A helical glutamine stood out in the binding site of the target, a putative secreted protein from Marinomonas: the first and third helices of a 65-residue minibinder met over it. The structures and binding changes described here, however plausible, were computed rather than measured.

Target sequence: MLKKIPLTSCEKIWERFKSSDEANEIVDLSSEPSVIINSLLEAGLYQDLVHFYCHALPMRETIWWCVCSIELRQDVLTKAELSLFDVCKDWVREPQEPKRRYIEKQMQQLKNESFVRWLAQGVVWNGSGSIAEISLPVVMPAEFLYSKAIAGAINTAAVLPEWKGRDKFYKQAFASAFDIAQGGKGIIN

Starting binder: MVDEDDLTEIERKQYRRAEKIRRYAAAGGLAHLARHGGKDPIYDKAWANPDAEDDDEELLERIRR

The two are predicted to dock like this:
């Protein structure tokens, strides 16, 4: 049904991340992805739904969704954050190994809690290249490590600059994710 | 400042998750997550049940090392 999440059930997706106790009480994992998505939305379990999308979508679509979501918070970014965000956006549009390594270097200038640093970490961990120093033996990231970085980025962006804006953020972000899951560009006006 | 009494139970848990994850991130949690292959008990605990009683500062110090 969903072009980018072409599964008939969600057990495999659900085992990729640790869900909340309240999400486990309400989901039917034998259901198609669209049913799980609607169940989490209706229950208001937005943080779990972010994890679901990040572990269900293909890698590039996951990172692109993060870009679309952070666009909603451009006004809170520092100059350094905006600069790195723009490079991450360029990377997802046209992935290139030198750009991935450049992002890895530049993200060190951001505070650990910056949600743009978490996006950048997702790009670094995307699975296309080594996460070891260039001169050292290749080390590849664990599966779905990028998914957790991206989920952290989106869930952090949702509550900034303050908590009261989160509902509007999530509604717009989830409209974008669903469009991407259908094969769209995720750009919602 | 958020008044938790104004939140539904679902909202309250999500509010506390956001705060725990922010502190995890600030302590260098991404590197810790990588070292644990994406199955970090500290990260997973904050997500599963934000009301779990814990010495968060002691756990965060383990991340920082």
């Amino acid at each position: 049904m969903l072009k980018k999440i072409p599964l008939t059930s969600c057990e495999k997706i659900w085992e990729r991340f640790k869900s909340s106790d309240e999400a486990n009480e309400i989901v039917d994992l034998s259901s198609e992805p669209s049913v799980i998505i609607n169940s989490l939305l209706e229950a208001g379990l937005y943080q779990d739904l972010v994890h679901f999308y990040c572990h269900a979508l293909p890698m590039r679509e996951t990172i692109w969704w993060c870009v679309c979501s952070i666009e909603l918070r451009q006004d809170v970014l520092t100059k350094a954050e905006l600069s790195l965000f723009d490079v991450c956006k360029d990377w997802v549009r046209e992935p290139q190994e030198p750009k991935r390594r450049y992002i890895e270097k530049q993200m060190q200038q951001l505070k650990n809690e910056s949600f743009v640093r978490w996006l950048a970490q997702g790009v670094v961990w995307n699975g296309s290249g080594s996460i070891a120093e260039i001169s050292l033996p290749v080390v590849m990231p664990a599966e779905f490590l990028y998914s957790k970085a991206i989920a952290g980025a989106i869930n952090t962006a949702a509550v900034l600059p303050e908590w009261k804006g989160r509902d509007k953020f999530y509604k717009q972000a989830f409209a974008s994710a669903f469009d991407i899951a259908q094969g769209g560009k995720g750009i919602i006006n | 400042m958020v008044d938790e009494d104004d939140l539904t139970e679902i909202e309250r848990k999500q509010y506390r998750r956001a705060e725990k994850i922010r502190r995890y991130a600030a302590a260098g949690g991404l590197a810790h997550l990588a070292r644990h292959g994406g199955k970090d008990p500290i990260y997973d605990k904050a997500w599963a049940n934000p009301d779990a009683e814990d010495d968060d500062e002691e756990l965060l110090e383990r991340i920082r090392r």

Trial 1 made the binder edit Q14→E. In helix 1, Q14 had leaned on that glutamine, target Q47, and hydrogen-bonded to target R166 and the G44 backbone. Predicted affinity held about level, leaving the starting design as the incumbent. The glutamate formed a salt bridge with R166 but sat near target D48, so attraction and repulsion may have cancelled.

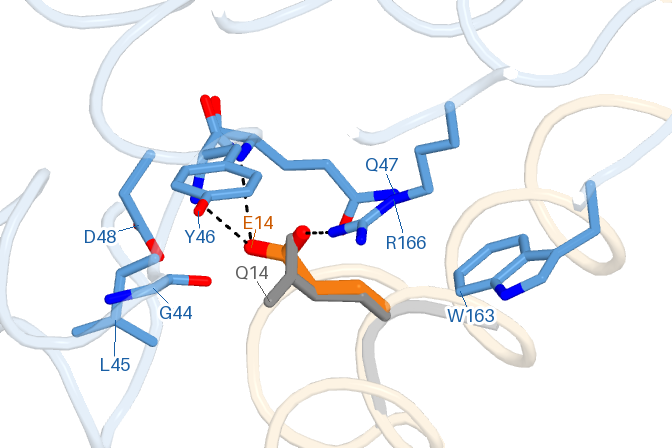
Q14→E, with the old side chain gray, the new one orange, and target residues including Q47, D48 and R166 blue. Throughout, dashed lines are the polar contacts of just the one model drawn; only those that persist from model to model count as bonds in the text.

Trial 2 tried Q14→W, replacing the same amide between target G44, Q47 and R166. Computed binding went down sharply. The indole reached target Y46, W163 and Y170, but the hydrogen bonds to G44 and R166 were gone. Bulk apparently could not replace polar anchoring.

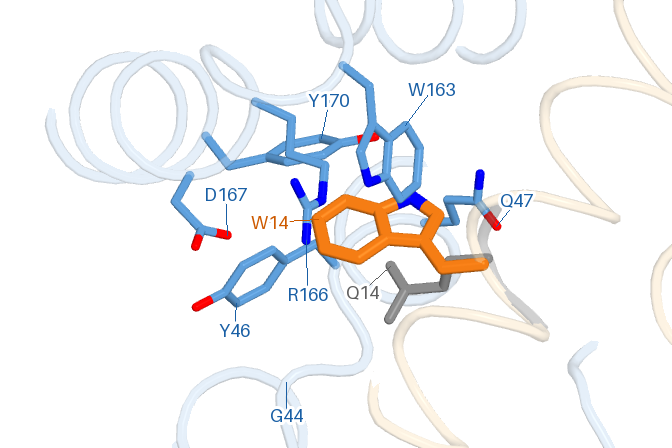
Q14→W among target Y46, Q47, W163, R166 and Y170.

In trial 3, A18→Q lengthened a helix 1 residue that had only grazed target Q47 and V159. Predicted affinity hardly moved, and the edit was not kept. The glutamine lay against target N155 and V159 and hydrogen-bonded to T156, while binder Y43 lost its packing against target H51, possibly offsetting the gain.

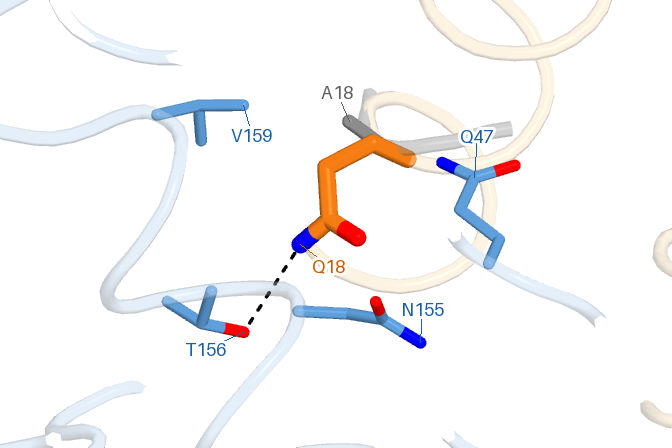
A18→Q beside target Q47, N155, T156 and V159.

Trial 4, Y43→F, took the hydroxyl from a helix 3 tyrosine that had rested against target H51 and hydrogen-bonded to it. The incumbent stayed, with computed binding about the same. The phenylalanine found no lasting partner, suggesting that the H51 contact contributed little.

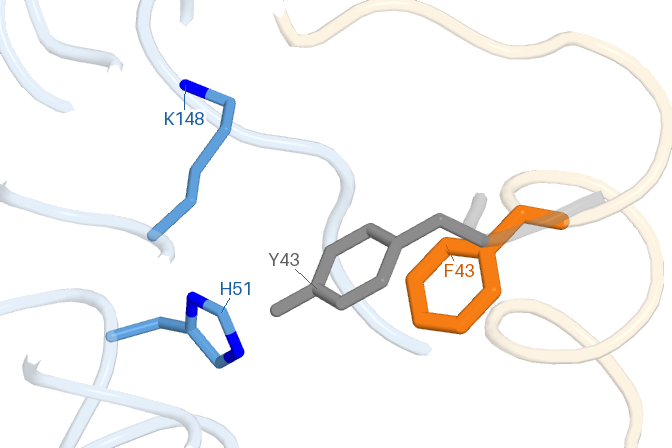
Y43→F near target H51 and K148.

Trial 5 made R17→K in helix 1, where the arginine had formed a salt bridge with target E22 and lain along Q47. Predicted affinity fell. Lysine kept both interactions, so the contacts did not explain the loss; the broader, flatter guanidinium group may simply have fitted better.

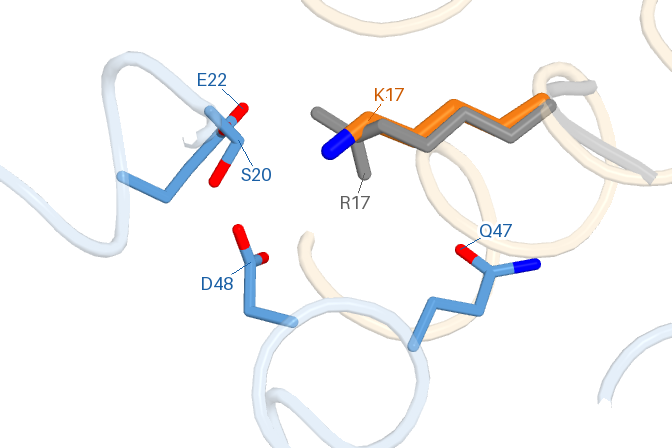
R17→K with target S20, E22, Q47 and D48.

The edit in trial 6 was L30→H, at a helix 2 leucine nestled among target W118, Q121, W125 and A149. Computed binding was essentially unchanged, and leucine was retained. Histidine kept W118 and Q121 and traded the others for target N112 and R117, seemingly an even exchange.

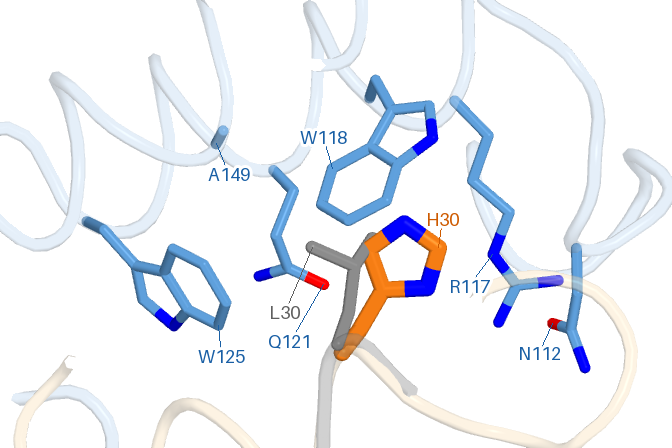
L30→H among target N112, R117, W118, Q121 and W125.

Trial 7 introduced D44→A in helix 3, where the aspartate had sat against target K18. A large fall in predicted affinity followed. Alanine made no persistent contact; elsewhere, binder Q14 lost its hydrogen bond to target R166, and binder L33 left target K148. The aspartate, perhaps drawn to the lysine's charge, may have helped seat the whole binder.

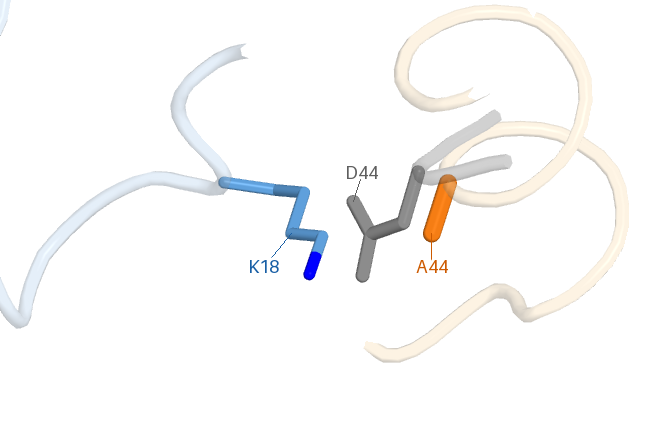
D44→A beside target K18.

In trial 8, G38→E added a side chain to a loop glycine that had skimmed target L145 and K148. Computed binding stayed about where it was, as did the incumbent. The glutamate hydrogen-bonded to target H55, touched F144 and bonded to K148 through its backbone. The cost of desolvating a charge may have absorbed those gains.

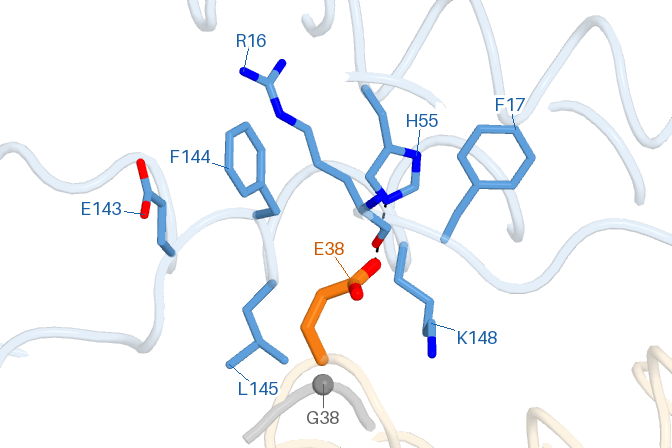
G38→E near target H55, F144, L145 and K148.

Trial 9, I10→A, shortened a helix 1 residue that had packed against target L45. Predicted affinity fell. Alanine no longer held that contact, so a useful patch of hydrophobic burial was probably lost.

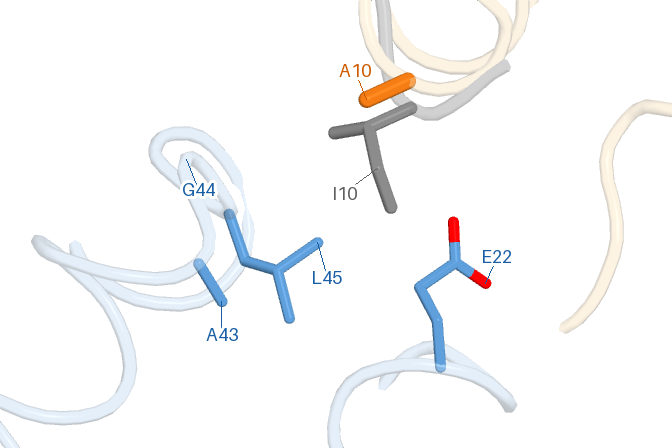
I10→A with target A43, G44 and L45.

Trial 10 made A48→T in helix 3, where the alanine's backbone had hydrogen-bonded to that of target D21. Computed binding went up, and this design became the incumbent. The threonine rested on target K18, and the backbone bond was gone. Its larger, branched side chain may have covered the lysine well enough to outweigh that loss.

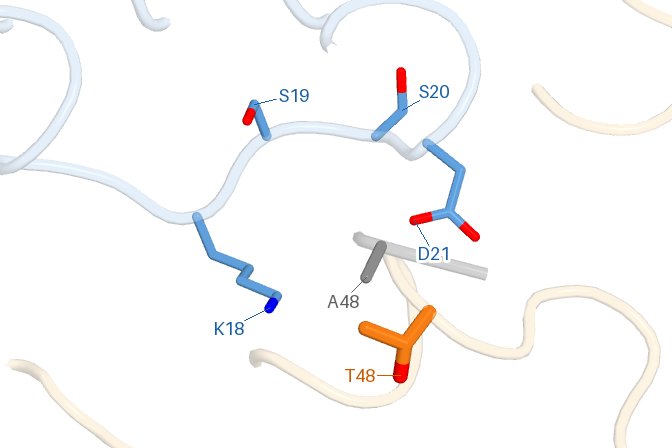
A48→T beside target K18, S19, S20 and D21.

With T48 carried forward, trial 11 tried G37→F at a loop glycine lying just within reach of target A142 and L145. Predicted affinity fell steeply. The ring packed against target L145 and K148, but binder R17 lost its salt bridge to target E22, and packing on target E113 and Q121 was reduced. Accommodating the ring may have shifted the binder.

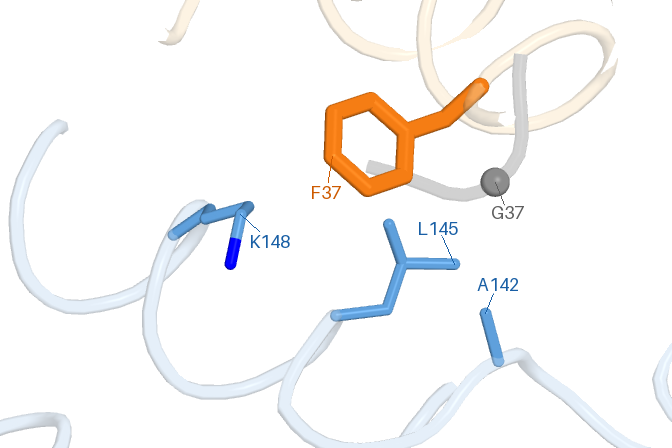
G37→F near target A142, L145 and K148.

Trial 12 put a smaller residue at the same spot by target A142 and L145, with G37→S. Computed binding again went far down. Serine only brushed L145, while binder I10 and Y43 parted from target L45 and H51, respectively. Since small and large replacements both suffered, the loop probably depended on a backbone shape that glycine adopts most easily.

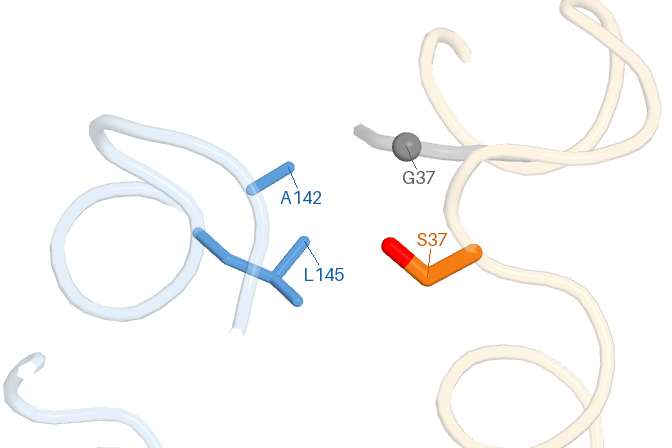
G37→S near target A142 and L145.

In trial 13, E11→R reversed the charge of a helix 1 glutamate that had sat close to the similarly charged target D167. Predicted affinity fell a long way. Arginine did form a salt bridge with D167, but it also approached target R166, which lost its hydrogen bond to binder Q14, and binder V2 came off target W163. Disturbing R166 likely cost more than the new pair returned.

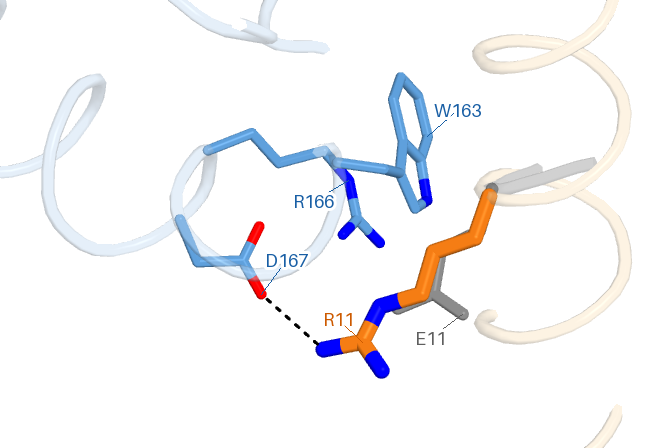
E11→R with target W163, R166 and D167.

Trial 14 repeated A18→Q, now alongside T48, at the alanine that had lightly touched target Q47 and V159. Predicted affinity rose, and the incumbent now carried both edits. The glutamine again met target N155 and V159 and hydrogen-bonded to T156. This time binder Y43 stayed against target H51, while binder I21 and W47 gained contacts with target W118 and S19, respectively. The benefit therefore seemed to depend on how the rest of the interface settled.

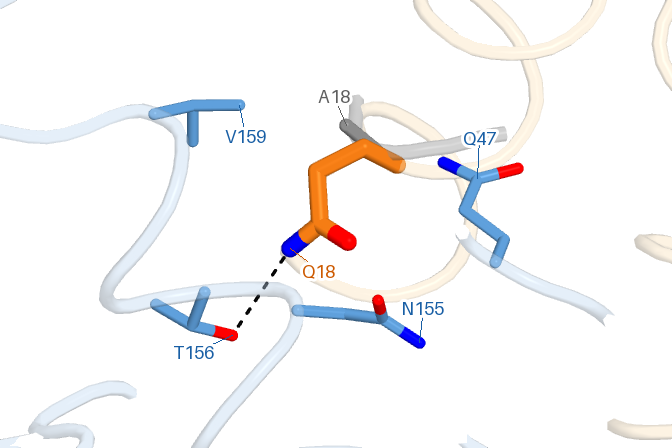
A18→Q with target Q47, N155, T156 and V159.

Trial 15 made A25→T, at a helix 1 alanine tucked against target E113 and W118. Computed binding went down. Threonine kept both neighbours, but despite some new contacts elsewhere, binder R17, I21 and L30 lost their respective packing on target Q47, W118 and W125. The branched side chain may have been too bulky for so close an approach.

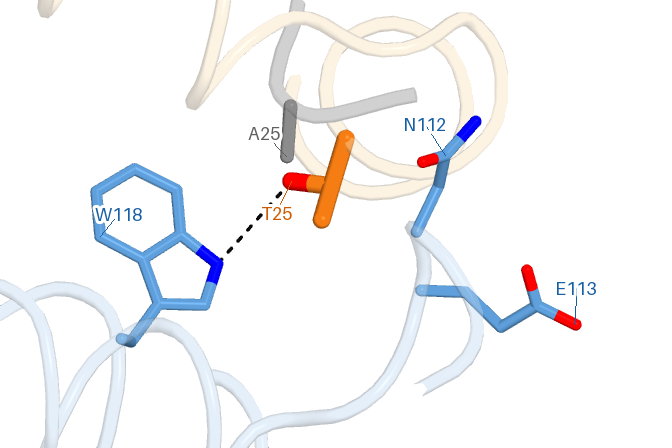
A25→T beside target N112, E113 and W118.

The best design overall came from trial 14, combining A48→T and A18→Q, with higher predicted affinity than the start and a confidently modelled interface.

Final binder: MVDEDDLTEIERKQYRRQEKIRRYAAAGGLAHLARHGGKDPIYDKAWTNPDAEDDDEELLERIRR

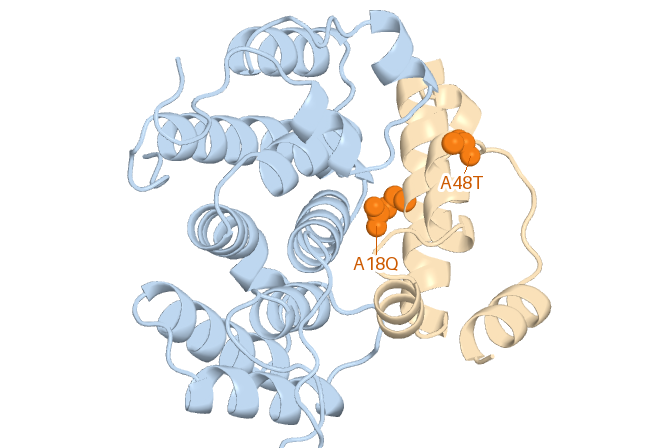
The whole final complex, with the target pale blue, the binder pale orange and the side chains changed by A18→Q and A48→T as orange spheres.

The predictions favored a binder whose first helix met the region around target Q47 with polar groups: glutamine or glutamate at position 14 by target R166, arginine at 17 for target E22 and, once T48 was present, glutamine at 18 for target T156. They also favored a substantial hydrophobic side chain at binder position 10 against target L45, a small one at 25 against target W118, and aspartate at 44 with threonine at 48 around target K18. Binder L30, L33 and A34 covered the target's W118, W125 and L145 surface, though histidine was tolerated at 30, as were glutamate at 38 and phenylalanine at 43. The changes to avoid, by these predictions, were tryptophan at binder position 14, arginine at 11, lysine at 17, threonine at 25, trimming 10 or 44 to alanine, and replacing the loop glycine at 37.